Shaping a minibinder against an SRPBCC family protein

The target is an SRPBCC family protein from a Chloroflexota bacterium, possibly a single domain of it. Its site is a largely hydrophobic helical stretch from Pro118 to Arg137, together with the loop residues Pro63, Val64 and Arg131.

Target sequence: MIGTVSRVELDIDTDIPPDRIRAALIDFTARRPSLWPGLNRKEYVVYQVGDTWAVVREGNGGPVWARERYDWSRPGNVTWTVEESGFCQPGSFVSVDLAPRDGGSRIHVTWERHPKGPLGAIMTTLIPLMRGAPVRRSMEAGLDRIRASTVDARGEDTKP

Starting binder, 80 residues: MSKDEIRLLGRLVKIFIELFEEDEKNGRSSKKRKKLFMRVADLAIDLLEEVIETSDDEELNEAARKIIKKLREMKEKLKR

A model of the two together, with the target as the first chain:
């Protein structure tokens, strides 16, 4: 129903190992917008980074923005939970489970939004109607960037 | 509604229409999806019409009208 909780779950297979995907998801340096195509550099603000968590603001350069708390304390998982957003209520979240698969990974994405306002209701309803296509496309674009990246498992981004 | 919001909505609607038409061709149509789309389309049209009534930006208003036209055309297809 429109205006109620909206949830999508996706499975994505990739040849990229889990540790590289995790490293990109929890990279809160100035490099992050270059790793994730939907992240606008002007919208990206890092408030604090802890040992297994971070608080950041992310947006696409328009109305879709959120301040989120990232948490990677559980092995094989990165979750980010909304604290404030223009399109969804606090408690909305995305959870990414990473499992090894034939030298690469199986990625399970859980995308859950509690819509905020009429625009939020429209946007959070359209994504499940598209079977999560925008979420899938965003992840796949990021995976392409990770594959092309010079960042290695040690976190160094420029060492030849 | 801002220009950026209207542009995002337009992109999402376009993607949805393309996927829905592909699903229809391949026999993956759903009555529940059709009904939900009809309701979302009504809400989107209402918001876009409000933009046209309150904005003097002709480029924005033209974009809104194009999206409304597409939504209405799709609604008519789904009523069959």
């Amino acid at each position: 129903m429109i205006g109620t909780v909206s949830r999508v779950e996706l499975d994505i297979d990739t040849d990229i190992p889990p540790d590289r995907i995790r490293a990109a998801l929890i990279d809160f340096t100035a490099r992050r917008p270059s790793l994730w195509p939907g992240l606008n550099r002007k919208e990206y603000v890092v408030y604090q980074v802890g040992d297994t968590w971070a608080v950041v603001r992310e947006g696409n350069g328009g109305p879709v923005w959120a301040r989120e708390r990232y948490d990677w304390s559980r092995p094989g998982n990165v979750t980010w939970t909304v604290e404030e957003s223009g399109f969804c209520q606090p408690g909305s979240f995305v959870s990414v489970d990473l499992a090894p698969r034939d030298g690469g990974s199986r990625i399970h994405v859980t995308w859950e939004r509690h819509p905020k306002g009429p625009l939020g209701a429209i946007m959070t309803t359209l994504i499940p109607l598209m079977r999560g296509a925008p979420v899938r496309r965003s992840m796949e674009a990021g995976l392409d960037r990770i594959r092309a990246s010079t960042v290695d498992a040690r976190g160094e981004d420029t060492k030849p | 509604m801002s220009k950026d919001e209207i542009r995002l909505l337009g992109r999402l609607v376009k993607i949805f229409i393309e996927l829905f038409e592909e699903d229809e061709k391949n026999g993956r149509s759903s009555k529940k999806r059709k009904k939900l789309f009809m309701r979302v389309a009504d809400l989107a049209i209402d918001l876009l019409e409000e933009v046209i009534e309150t904005s003097d930006d002709e480029e924005l208003n033209e974009a809104a009208r194009k999206i409304i036209k597409k939504l209405r055309e799709m609604k008519e297809k789904l009523k069959r």

The binder meets the site with its first two helices. All structures and outcomes here are computed predictions, and none comes from an assay. Each trial alters the best binder so far, the incumbent, and is compared with it.

Trial 1, Phe16Ala + Arg33Phe + Ala44Asp, gives a predicted gain and becomes the incumbent. In helix 1, Ala16 still touches target Met130. In helix 2, Phe33 stays against target Leu129, giving up a hydrogen bond to its backbone but removing a positive charge near target Arg131. Asp44 lies against target Ile122 and hydrogen-bonds to Thr125. The binder's Met1 and Leu9 also gain contacts, while Asp4, Leu8 and Leu12 lose some. Charge relief and the new bond may both help, but neither is isolated.

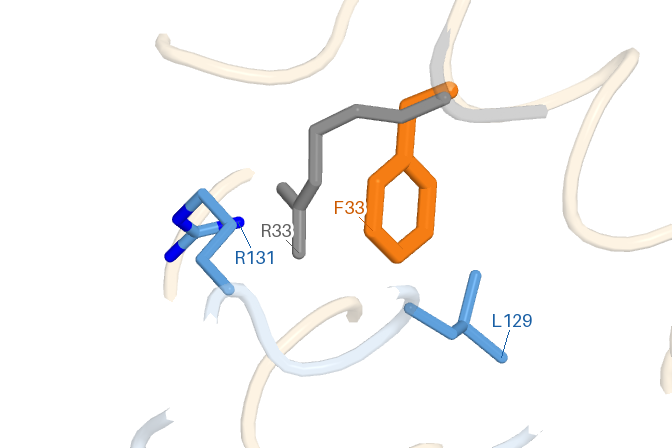
Arg33Phe near target Leu129 and Arg131, with the old binder laid onto the new pose (old side chain gray, new orange, target residues blue). Only one of the repeated predictions is pictured each time, with dashes for its possible hydrogen bonds; the discussion ignores those that don't recur across predictions.

With Glu5Ser + Phe33Tyr in trial 2, the modelled interface improves, and both substitutions are carried forward. Ser5, in helix 1, keeps glutamate's contacts with target Pro63 and Leu119 without placing a charge beside them. Tyr33 restores the hydrogen bond to the target's Leu129 backbone, plausibly combining arginine's donor ability with phenylalanine's neutrality.

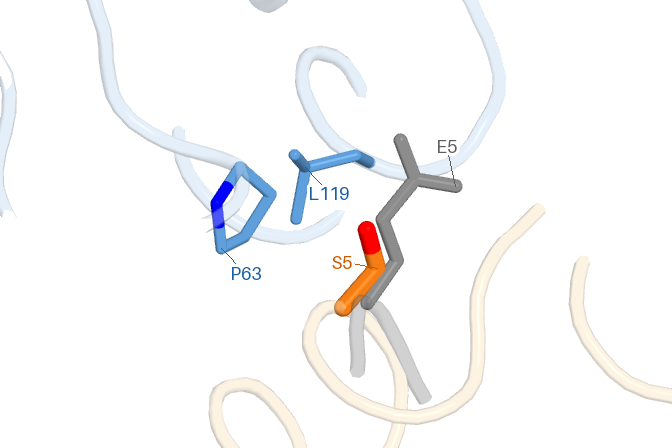
Glu5Ser beside target Pro63 and Leu119.

Trial 3, Ser5Glu + Asp46Gly + Glu49Lys, ranks worse. Position 5 keeps its partners, and helix 2 positions 46 and 49 have no lasting target contact before or after. The returning charge, or a helix loosened by glycine, could be responsible.

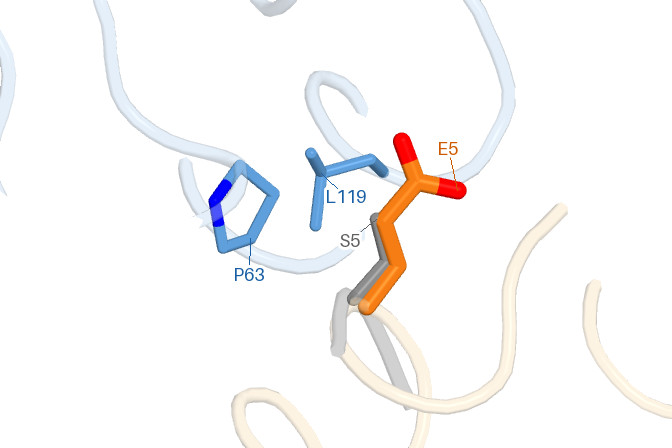
Ser5Glu with target Pro63 and Leu119.

Trial 4, Tyr33Phe + Arg39Leu, brings a large predicted loss. The binder can no longer be placed reliably. Phenylalanine lacks the hydroxyl for bonding to target Leu129, while Arg39, in helix 2, had only grazed the target's Met1.

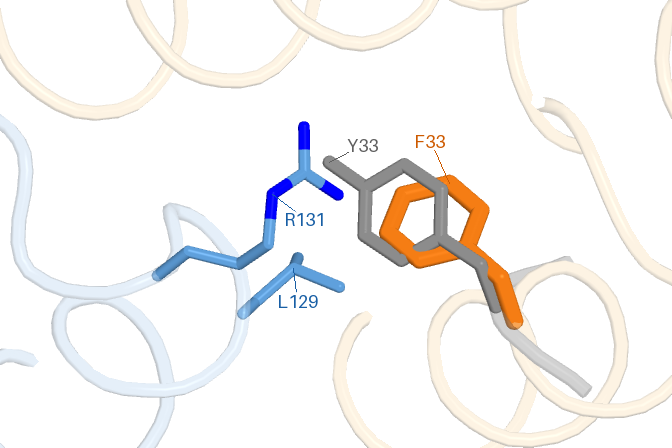
Tyr33Phe near target Leu129 and Arg131.

In trial 5, Asp4Ala + Ser5Glu + Tyr33Phe, predicted binding is much weaker. Position 4 remains at the fringe of target Pro63, and Glu5 keeps serine's partners. Phe33 forfeits the backbone bond, and the binder's Leu47 loses target Ala121.

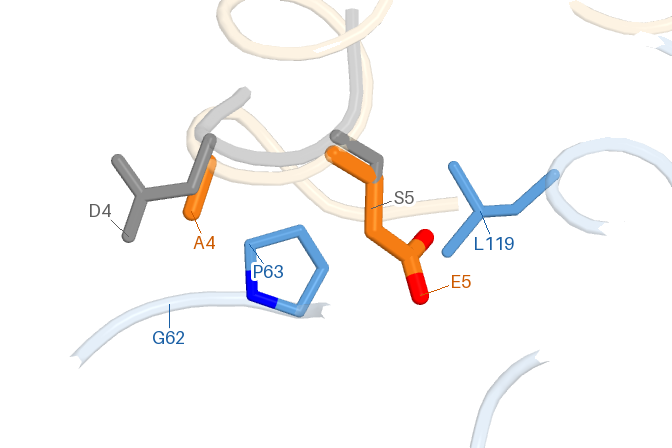
Ser5Glu and Asp4Ala with target Gly62, Pro63 and Leu119.

Leu12Ser, alone in trial 6, ranks far worse. No dependable binding mode emerges. Leu12, in helix 1, only brushes target Met123, Leu126, Met130 and Pro134, yet a small polar residue cannot replace it. Its hydrophobic bulk probably fills space between the partners or supports the binder's fold.

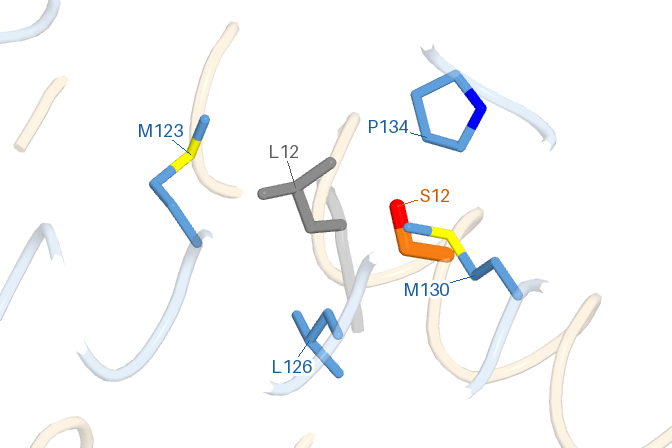
Leu12Ser among target Met123, Leu126, Met130 and Pro134.

Trial 7, Leu12Ser + Asn61Val, also produces a large predicted loss. The placement is again uncertain. Asn61, in helix 3, has no persistent target contact, and Ser12 is enough to account for the result.

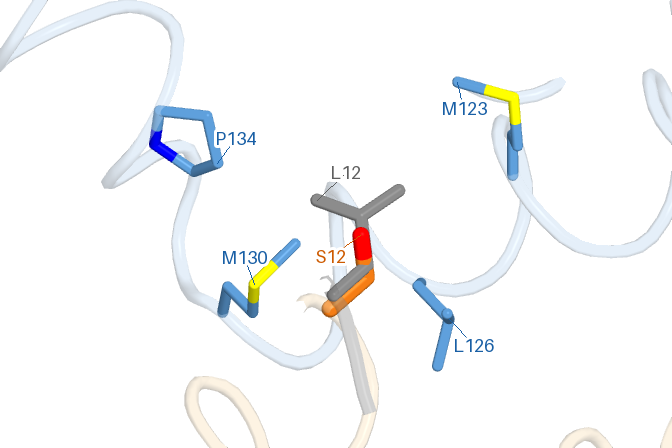
Leu12Ser facing target Met123, Leu126, Met130 and Pro134.

With Tyr33Phe + Asn61Val in trial 8, the modelled interface deteriorates sharply. Phe33 touches target Leu129 without bonding to it, and Val61 stays out of the interface, so any effect of the valine is presumably indirect.

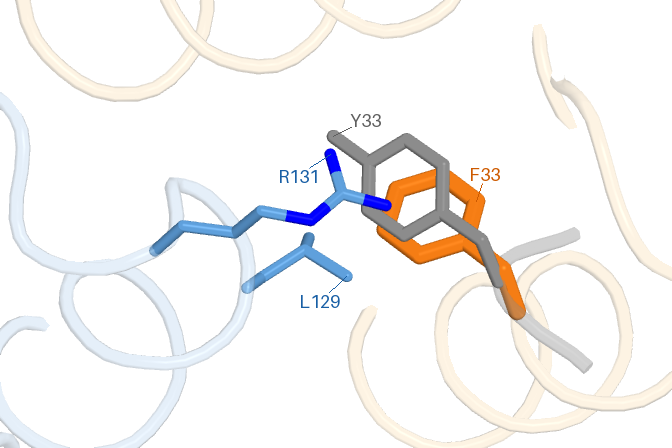
Tyr33Phe beside target Leu129 and Arg131.

Trial 9, Ser5Glu + Leu8Ile + Tyr33Phe, ranks far worse. Glu5 keeps its neighbours, and Ile8, in helix 1, settles against target Pro63. Phe33 leaves target Leu129 for Arg131, and the binder's Met1 loses target Leu119. New contacts from Asp4 to target Pro63 and from Leu12 to target Leu126 evidently do not compensate.

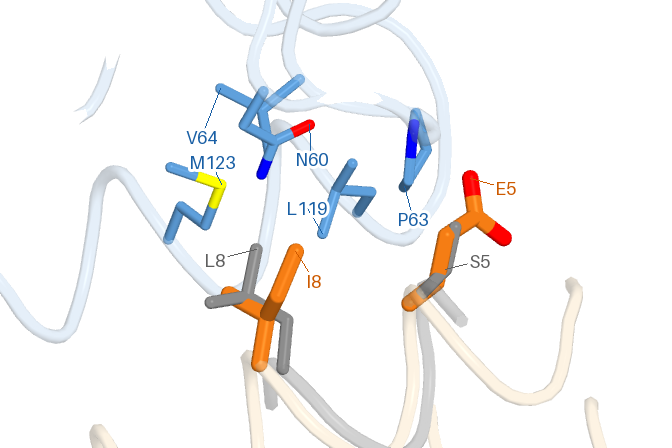
Leu8Ile and Ser5Glu near target Pro63, Val64, Leu119 and Met123.

Predicted binding is much weaker for Asp4Ala + Tyr33Met + Phe37Tyr in trial 10. Ala4 remains peripheral, and Tyr37, in helix 2, preserves the contact with target Leu129. Flexible Met33 holds no stable target contact, suggesting that hydrophobicity alone is insufficient there.

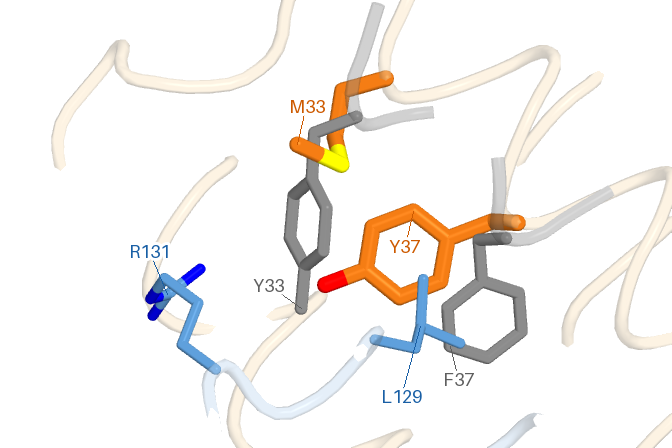
Tyr33Met and Phe37Tyr near target Leu129 and Arg131.

Trial 11, Met1Lys + Phe37Tyr, gives a large predicted loss. The model finds no convincing arrangement. The binder's terminal Met1 had covered target Pro118 and Leu119, where a charge may fit poorly, but the hydroxyl added near target Leu129 could share the blame.

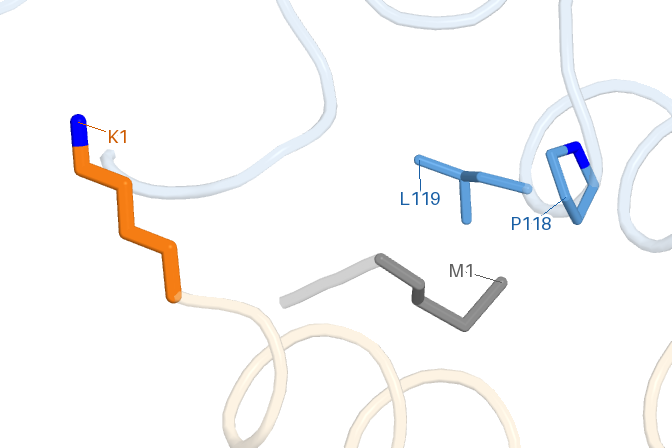
Met1Lys by target Pro118 and Leu119, with the variant laid onto the earlier design's pose.

In trial 12, Val13Ile + Asp23Pro + Tyr33Ser ranks far worse. With the pose unresolved, the causes are conjectural. Ile13 enlarges a helix 1 residue touching target Leu126. Pro23 cannot form aspartate's salt bridge to target Arg131 and may disrupt helix 1, while Ser33 is probably too short to reach target Leu129.

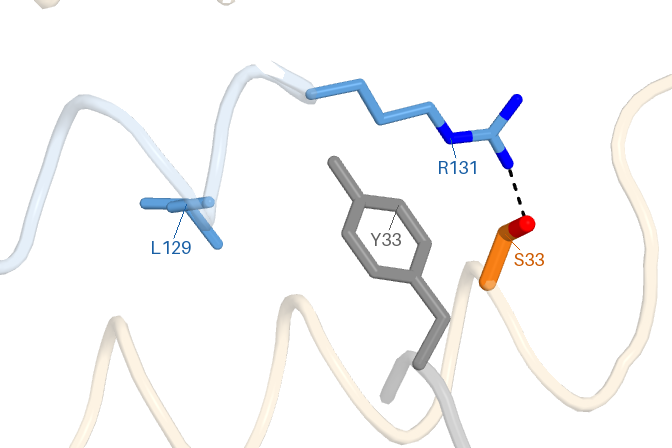
Tyr33Ser near target Leu129 and Arg131.

Trial 13 makes Tyr33Phe alone, and predicted binding is weaker. The ring still meets target Leu129, but the backbone hydrogen bond disappears, which points to the value of the hydroxyl. The loss is milder than in trials 4, 5, 8 and 9, so the accompanying substitutions there probably added costs of their own.

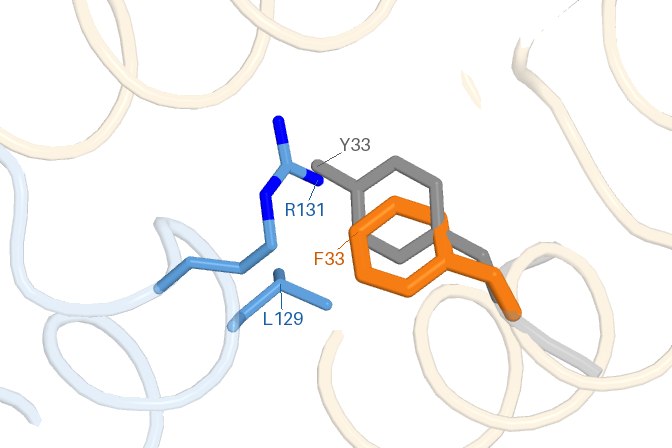
Tyr33Phe with target Leu129 and Arg131.

Trial 14, Ile15Val + Ala16Tyr + Arg39Phe, causes a large predicted loss. No trustworthy complex results. Positions 15 and 16 both touched target Met130; valine shortens one contact and tyrosine may crowd the other, although the starting binder accommodated Phe16. The loss of Arg39 could also matter.

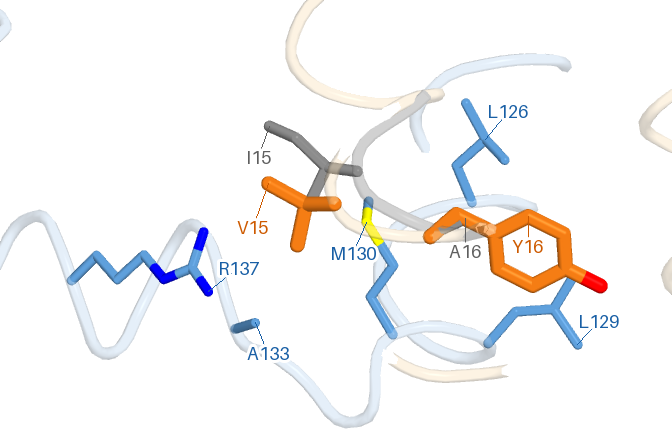
Ala16Tyr and Ile15Val near target Leu126, Leu129, Met130, Ala133 and Arg137.

For Asp4Asn + Ile15Tyr + Leu19Val in trial 15, the modelled interface deteriorates. Tyr15 reaches beyond target Met130 to Ala133, Pro134 and Arg137, hydrogen-bonding to the arginine. Asn4 stays marginal and Val19 retains target Met130, but Val13 loses target Leu126. Added contacts need not make a better design, and valine's weaker helix preference may offset them.

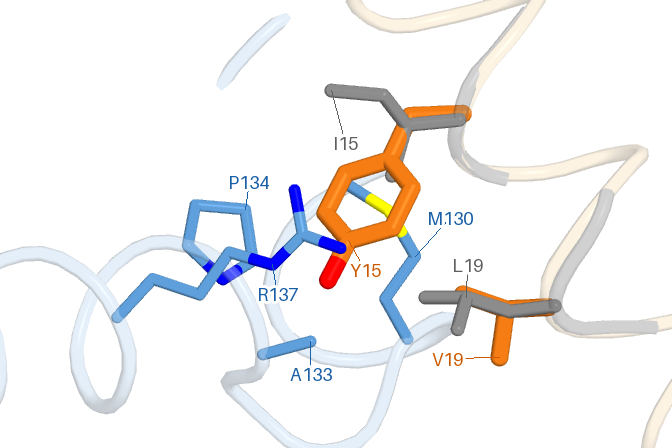
Ile15Tyr and Leu19Val with target Met130, Ala133, Pro134 and Arg137.

Trial 16, Met1Ser + Arg39Gln, ranks far worse. The binder's position becomes uncertain. Serine offers little to cover target Pro118 and Leu119. Every replacement of the binder's Met1 or Arg39 so far has fared badly, though always in combination, so neither is proven essential.

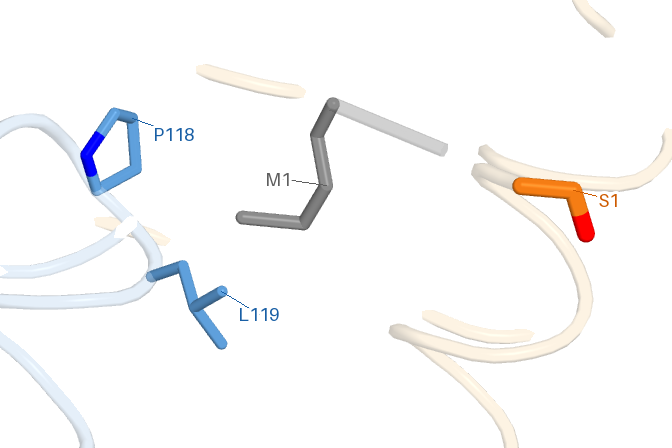
Met1Ser by target Pro118 and Leu119, with the variant laid onto the earlier design's pose.

Leu36Lys, in trial 17, yields a predicted gain and becomes the incumbent. This helix 2 position touches target Leu129 before and after, so the contacts do not explain the improvement. Lysine's hydrocarbon stem may preserve the packing while its charged tip faces solvent.

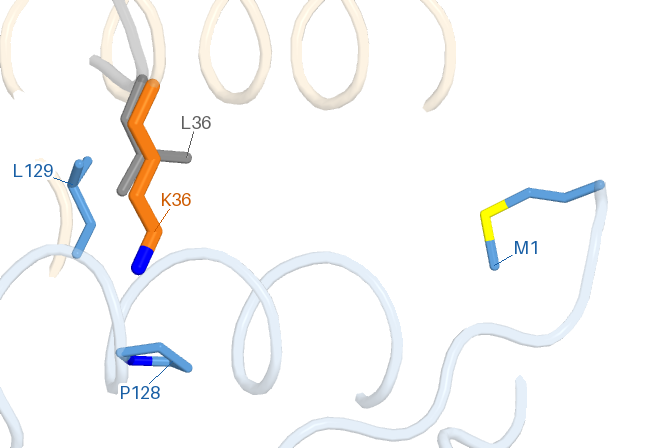
Leu36Lys near target Met1, Pro128 and Leu129.

Trial 18, Leu8Ile, ranks about the same, and the incumbent stands. Leu8 now touches target Met123, whereas isoleucine turns to target Pro63, apparently an even exchange of nonpolar contacts.

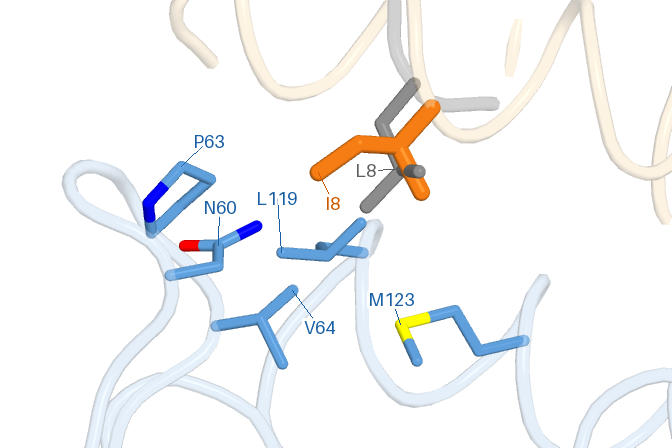
Leu8Ile among target Pro63, Val64, Leu119 and Met123.

The best design is that of trial 17, carrying Glu5Ser + Phe16Ala + Arg33Tyr + Leu36Lys + Ala44Asp. It ranks far better than the start, and its interface is predicted with confidence.

Final binder: MSKDSIRLLGRLVKIAIELFEEDEKNGRSSKKYKKKFMRVADLDIDLLEEVIETSDDEELNEAARKIIKKLREMKEKLKR

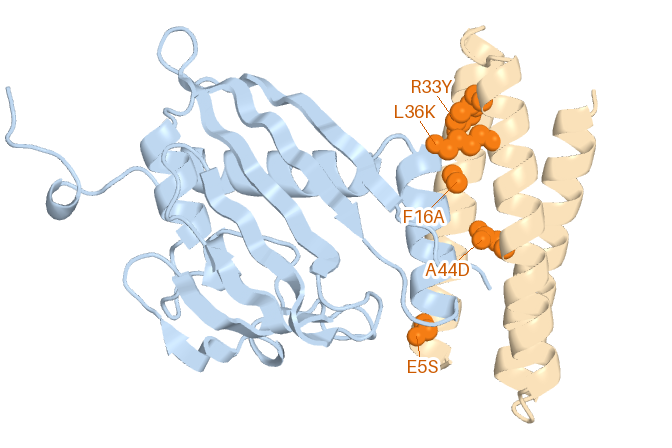
The final complex, with the target pale blue, the binder pale orange and side chains that differ from the start as orange spheres.

The predictions favor broad nonpolar coverage of this target. The binder's Met1 and Leu9 cover target Leu119, Leu8 meets target Met123, and Val13 meets target Leu126. Leu12, Ile15, Ala16 and Leu19 surround target Met130. From helix 2, Phe37 and Val40 cover target Leu129, and Leu47, Leu48 and Val51 cover the target's Pro118 to Ile122 end. Polar groups are favored where they have partners: Tyr33 with the target's Leu129 backbone, Asp44 with target Thr125, and Asp23 with target Arg131.

Single substitutions give the firmest guidance, favoring hydrophobic bulk at binder position 12, tyrosine over phenylalanine at 33, lysine over leucine at 36, and either leucine or isoleucine at 8. Combined substitutions more tentatively favor small residues at 5 and 16, and retaining Met1, Phe37 and Arg39. The predictions argue against serine at 12 and against losing the hydrogen bond at 33, and they suggest avoiding a positive charge beside target Arg131 or proline and glycine within the binding helices.